# Substitutions in a nanobody against an ASCH domain protein

The target is an ASCH domain-containing protein from Rhodobacterales.

Target sequence: MAELKDVQARYPGAETFSFGDTPALIADLTALVRSGAKRATCTARVEVEAGQEQMPVIGRRDIALDADGRPALVIETKELVETTWADMPAHMALAEGEDDTLESWKAGHRRYYERKGIFSEDMVLIWERFEVVEEF

Starting nanobody: EVQLVESGGGLVQAGGSLGLSCSASGLINIRWSSGWYRQAPGKQREFVARILWNGITVYADTVKGRFTISRDNAKNTVYLQMNSLKPEDTAVYYCSSFRRYGPEYWGQGTLVTVSS

This is the structural model for those sequences.
């Protein structure tokens, strides 16, 4: 029911994004955020440098789109930490709400970045912690 | 080859109930995300329900309160209990599952027909 243009008017300067890159993954990751299980996400620095992802900014509110491209959530970035895939701390990985171990987080994210052709063990990740401002 | 196999489809009168199951043959890991979709004749496939690794369930609004998804990890099987069935629930029901960031697997479907 929420229209993107109306949400954008309420949150000027917000960027749009989706949690994940396929409809099934977007639906599942969005559900994990709604449930409270997911409160962190990562962005690869090389994707930011290539203009494929926007750099998160502490205090900015952004609009997460669901699998149908409709507004699902507005989040506010609360914390940013740069790390690498190899050095990801367990507590940061687990805050993403997608895995119960660091090992599982590493395996899954390696598959993801290999599929995209950008994986390396020392690849830089921008980890962000966020809070949910609005749900639709 | 590893496959998802649905069963339990059939003909049922409106207001009735039907249980579907989806078993992974071989070694498909259904534990991270599994779900049900349906496709009525002449329509696009639509989401019905999913169950996630931590037990969270998600339902389409059109089935919420009437359908229940569940999973038995020991049997590598996902279930869909359908109650209070309506003629508009008539469709081929497909099971799907994927490991996070891995390929999505689909079953071949089971037909559910709800007579008025």
């Amino acid at each position: 029911m929420a229209e993107l243009k109306d949400v954008q008017a309420r949150y000027p300067g917000a960027e749009t994004f989706s949690f994940g890159d396929t409809p099934a993954l977007i639906a599942d990751l969005t559900a994990l955020v709604r449930s409270g299980a997911k409160r962190a996400t990562c962005t690869a620095r090389v994707e930011v440098e290539a203009g494929q992802e926007q750099m998160p900014v502490i205090g900015r509110r952004d609009i997460a789109l669901d699998a149908d491209g409709r507004p699902a959530l507005v989040i506010e970035t609360k914390e940013l930490v740069e790390t690498t895939w190899a050095d990801m701390p367990a507590h940061m990985a687990l805050a993403e709400g997608e895995d119960d171990t660091l090992e599982s987080w590493k395996a899954g994210h390696r598959r993801y970045y290999e599929r995209k052709g950008i994986f390396s063990e020392d690849m830089v990740l921008i980890w962000e912690r966020f809070e949910v401002v609005e749900e639709f | 080859e590893v496959q998802l196999v649905e069963s339990g489809g059939g003909l049922v009168q409106a207001g009735g109930s039907l249980g579907l199951s989806c078993s992974a043959s071989g070694l498909i890991n259904i534990r991270w995300s599994s779900g049900w979709y349906r496709q009525a004749p002449g329509k696009q496939r639509e989401f019905v329900a999913r169950i996630l690794w931590n037990g969270i369930t998600v339902y389409a609004d059109t089935v919420k309160g009437r359908f229940t998804i569940s999973r038995d990890n020991a049997k590598n099987t996902v279930y869909l209990q359908m109650n209070s069935l309506k003629p508009e629930d008539t469709a081929v029901y497909y099971c799907s599952s994927f490991r996070r960031y891995g390929p999505e697997y689909w079953g071949q479907g089971t037909l559910v027909t709800v007579s008025s």

Numbering runs sequentially along each chain, without an antibody scheme. All structures and binding effects here come from prediction, not laboratory measurement.

The nanobody sits across two target helices and an acidic loop. On the first helix, target D28 forms a salt bridge with binder R50 and a hydrogen bond with binder S33, while binder W32, L52, I56 and F98 cover the surrounding surface. Binder W53 lies on the loop, target G97 to D100, and binder R100 pairs with target D99. Binder Y101 fits between target L25 and the second helix, at G108, H109 and Y112.

Each mutant is compared with the template, the best design so far. Substitutions always refer to the binder.

## S33V and V58T

Against the starting template, S33V with V58T is predicted to be far worse, yielding no reliable pose. Valine cannot keep the hydrogen bond from S33 in CDR1 to target D28. In CDR2, threonine adds polarity where V58 grazes target A31. Either could matter.

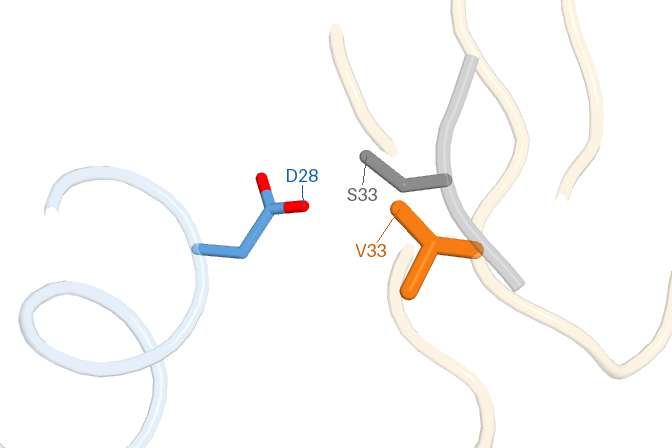
S33V beside target D28, with the old side chain gray, the new one orange and target residues blue. Dashes in these pictures mark polar contacts in a single prediction; only those that persist from model to model count as bonds in the text.

## N54T and G102K

With N54T and G102K, predicted binding weakens sharply, and no dependable pose emerges. N54 in CDR2 only brushes target L32 and A37, and G102 in CDR3 has no stable contact, so contacts do not explain the loss. Replacing glycine may restrict the loop's shape.

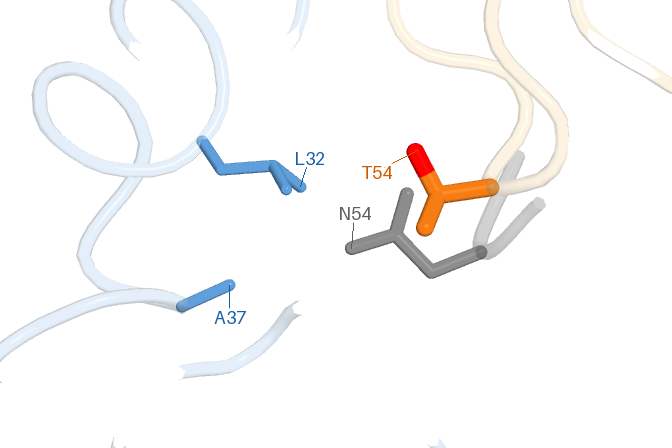
N54T with target L32 and A37.

## V58I and R99G

V58I with R99G is computed to be favorable. The longer isoleucine packs against target A31, which valine hardly reached. Glycine in CDR3 gives up packing on target R111 but removes a neighboring positive charge. Binder Y101 picks up contact with R111, while F98 and R100 lose some contacts. The contributions cannot be separated, and both substitutions enter the template.

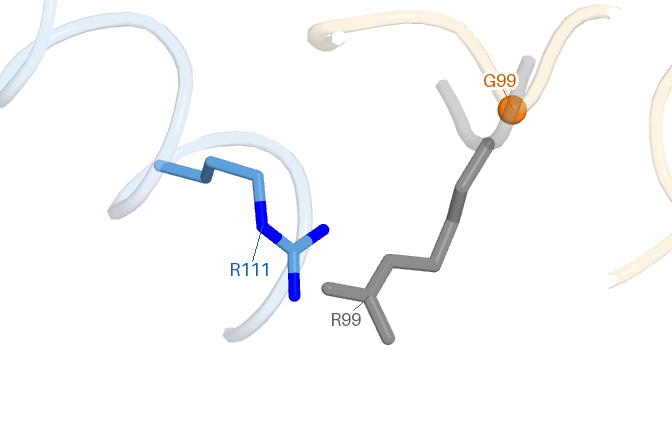
R99G beside target R111.

## W32F and L52I

Relative to this template, W32F with L52I is predicted to be worse. W32 in CDR1 rests on target D28 and L29, whereas the smaller phenylalanine holds no lasting contact. I52 in CDR2 keeps target L32 and adds D28, so the lost tryptophan is the likelier cause. The template stays.

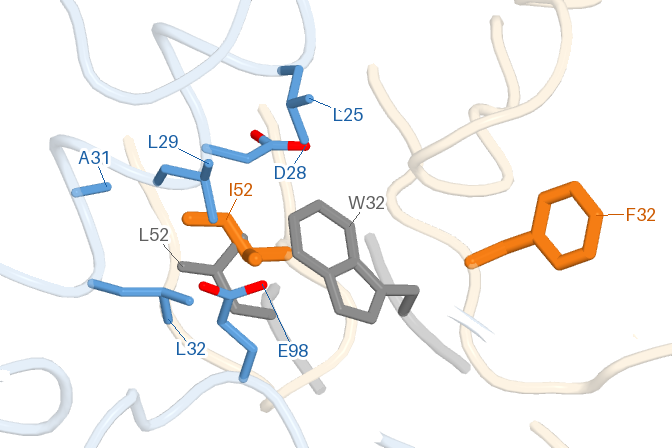
W32F and L52I among target L25, D28, L29, A31, L32 and E98.

## R50K and E104A

With R50K and E104A, modelled binding falls steeply, leaving no credible pose. Lysine keeps the charge of R50 in CDR2, but may lack the reach and geometry to pair with target D28. Binder E104 in CDR3 only skims target A24, though its role is not isolated.

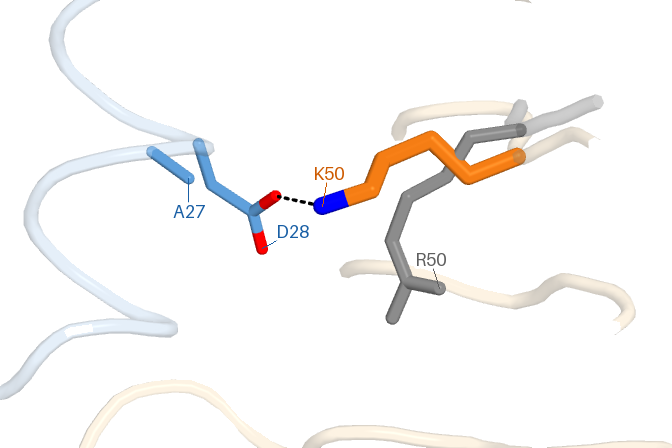
R50K near target A27 and D28.

## L52I, I56V and F98M

Together, L52I, I56V and F98M are predicted to be favorable. I52 again adds target D28 to L32. Though smaller, V56 in CDR2 touches target A31 and L32 as well as S35, and M98 in CDR3 preserves the packing on target A24 and L25. Binder W53 and R100 gain backbone hydrogen bonds, while W53 loses target L32 and Y101 loses target R111.

These nonpolar side chains may simply fit the helix better. All three are carried forward, and the tolerance of L52I here strengthens the case against W32F.

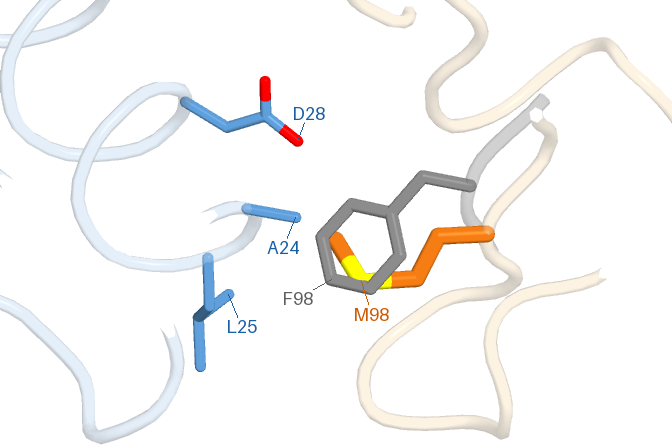
F98M against target A24, L25 and D28.

## R50W and Y101V

Compared with the new template, R50W with Y101V is computed to be far worse, with no trustworthy pose. Tryptophan cannot form the salt bridge to target D28. Valine in CDR3 lacks both the ring that packs on target L25, G108, H109 and Y112 and the hydroxyl that can bond to target E98. Either loss might suffice.

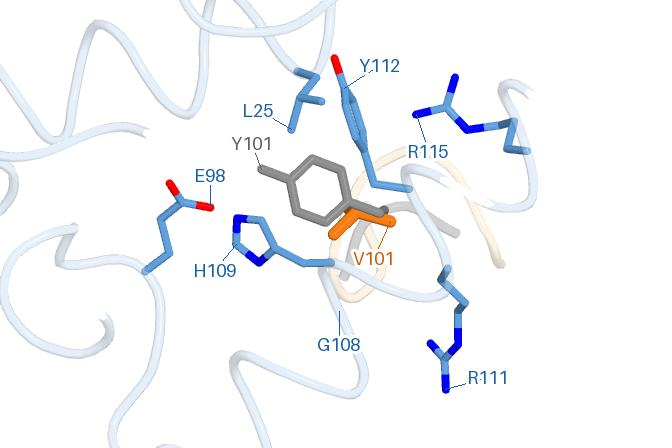
Y101V among target L25, E98, G108, H109, R111, Y112 and R115.

## S33H, R50L and V56A

With S33H, R50L and V56A, predicted binding deteriorates greatly, and the pose becomes uncertain. Both polar partners of target D28 change: histidine is bulkier than serine, and leucine is uncharged. Alanine also offers less surface to target A31, L32 and S35.

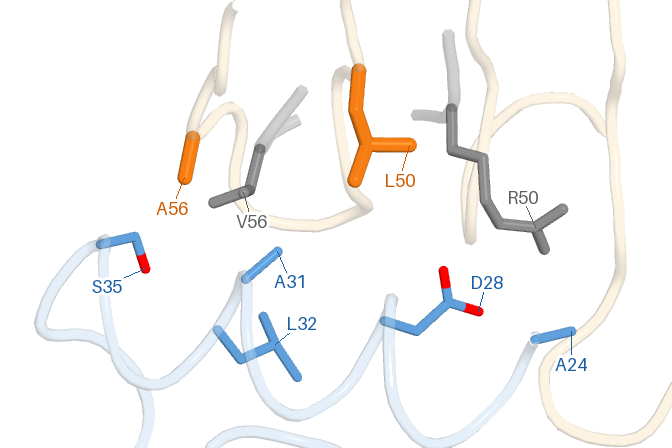
V56A and R50L with target A24, D28, A31, L32 and S35.

## R50Y and E104D

R50Y with E104D is predicted to be strongly unfavorable, again without a reliable pose. E104D is a conservative change at the interface's edge, so suspicion falls on R50Y. Tyrosine can donate a hydrogen bond but brings no charge to target D28.

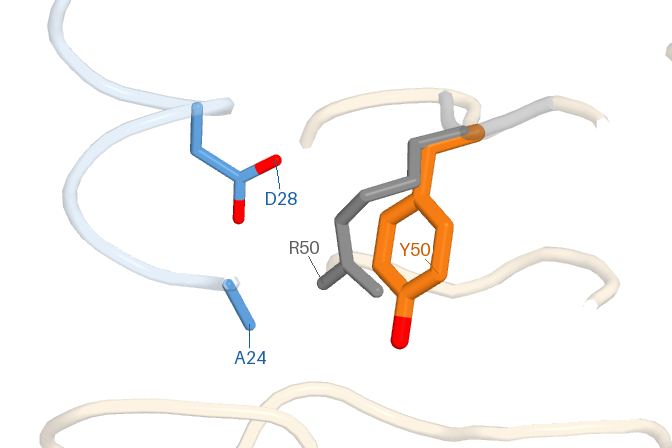
R50Y, laid onto the earlier design's pose, near target A24 and D28.

## N54D and R100Y

Against the template, N54D with R100Y is computed to be far worse. In CDR3, R100 forms salt bridges with target E98 and D99 and a hydrogen bond with target H109. Tyrosine instead hydrogen-bonds to both acids and packs on them and on target S104 and G108. Binder D54 still grazes target L32.

The contacts give no clear explanation. The ring may fit awkwardly, or the added negative charge may suit this acidic site poorly.

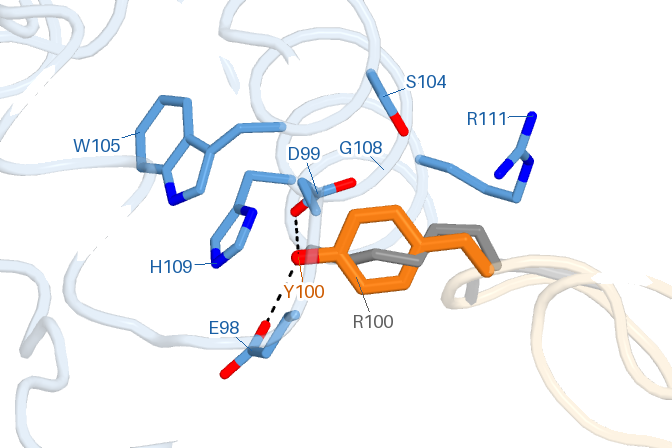
R100Y among target E98, D99, S104, W105, G108, H109 and R111.

## R50L, Y101W and G102E

With R50L, Y101W and G102E, modelled binding drops heavily, and no convincing pose remains. The salt bridge to target D28 is removed, tryptophan may crowd the tyrosine's pocket, and glutamate replaces a flexible glycine that brushes target R111. No single cause can be assigned.

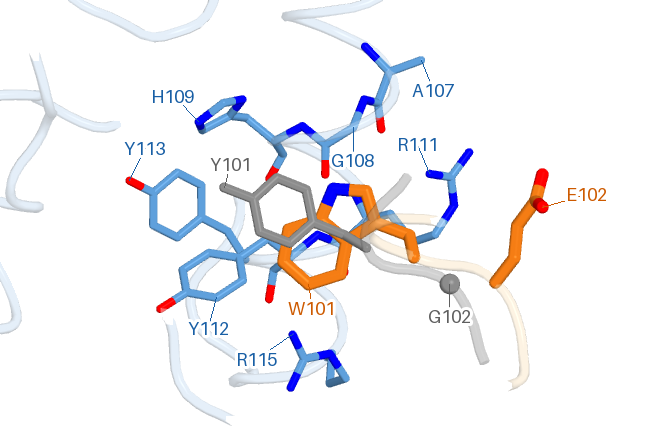
Y101W and G102E, laid onto the earlier design's pose, near target G108, H109, R111 and Y112.

## G99R and R100L

G99R with R100L is predicted to be favorable. The restored R99 packs on target R111 despite their like charges. L100 gives up the salt bridges and the bond to target H109, but keeps its packing on target E98 and its backbone hydrogen bond to R111. Binder R50 and Y101 gain packing, while W53 loses some hold on the acidic loop.

Both substitutions join the template. Position 100 evidently needs no charge, and improved designs have carried either glycine or arginine at 99.

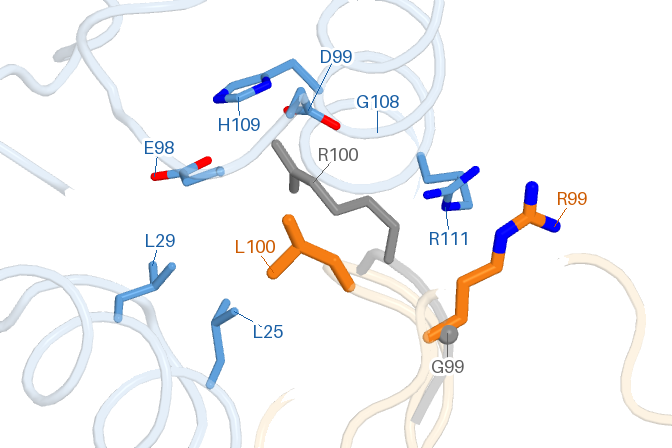
R100L and G99R with target L25, L29, E98, D99, G108, H109 and R111.

## S33H, R50K and R99K

Next to this template, S33H with R50K and R99K is computed to be far worse, with no dependable pose. R99K keeps the charge beside target R111, while the other two alter the partners of target D28. Lysine at 50 again fails to rescue the interface, although never tested alone.

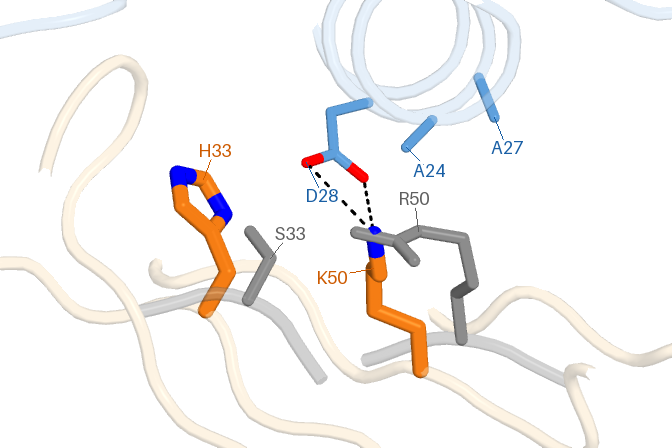
R50K and S33H near target A24, A27 and D28.

## R31K and G102R

With R31K and G102R, predicted binding weakens severely, and the pose is unresolved. In the template, R31 in CDR1 pairs with target D100 and bonds to the backbone of target E98. Lysine retains that charge, whereas R102 adds bulk and positive charge near target R111. Every mutant replacing G102 has fared badly, suggesting a need for glycine.

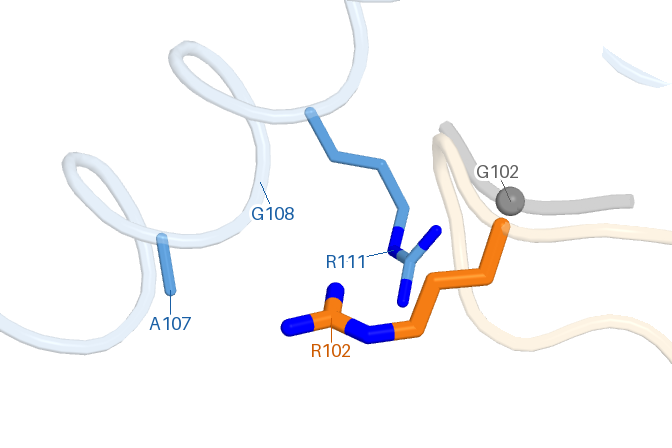
G102R near target A107, G108 and R111.

## I30S and R31I

I30S with R31I is computed to be favorable. Neither new CDR1 residue holds a steady target contact, and the polar bonds of R31 disappear. Neighboring W32, however, gains packing on target D28, L29 and L32, while binder Y101 loses L29. The benefit may be indirect, with CDR1 seating its tryptophan better. Both substitutions are kept.

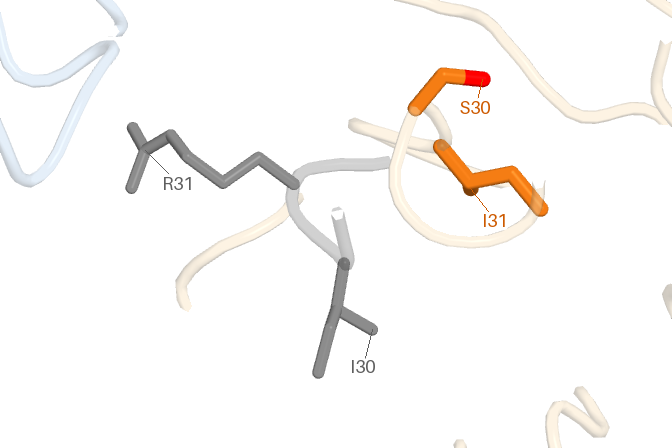
R31I and I30S, with the old binder laid onto the new pose and no target residue close enough to draw.

## What the target asks of a binder

The best design carries I30S, R31I, L52I, I56V, V58I, F98M and R100L. It is predicted to bind far better than the start, with a confidently modelled interface.

Final nanobody: EVQLVESGGGLVQAGGSLGLSCSASGLINSIWSSGWYRQAPGKQREFVARIIWNGVTIYADTVKGRFTISRDNAKNTVYLQMNSLKPEDTAVYYCSSMRLYGPEYWGQGTLVTVSS

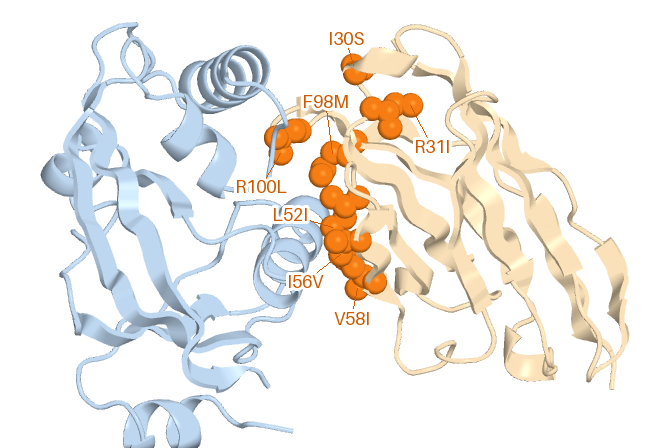
The final complex, with the target pale blue, the binder pale orange and side chains that differ from the start as orange spheres.

The predictions favor binder R50 and S33 as polar partners for target D28, surrounded by nonpolar packing: W32, I52, V56, I58 and M98 along the target helix from A24 to S35. They favor retaining binder Y101 against the second helix and target E98. Binder W53, never varied, covers the acidic loop, and leucine serves at binder position 100.

They disfavor replacing R50, even with lysine, shrinking W32, changing S33, N54 or Y101, and placing long charged side chains at 102. Salt bridges from binder positions 31 and 100 appear dispensable. Because every mutant combines substitutions, each preference remains an inference.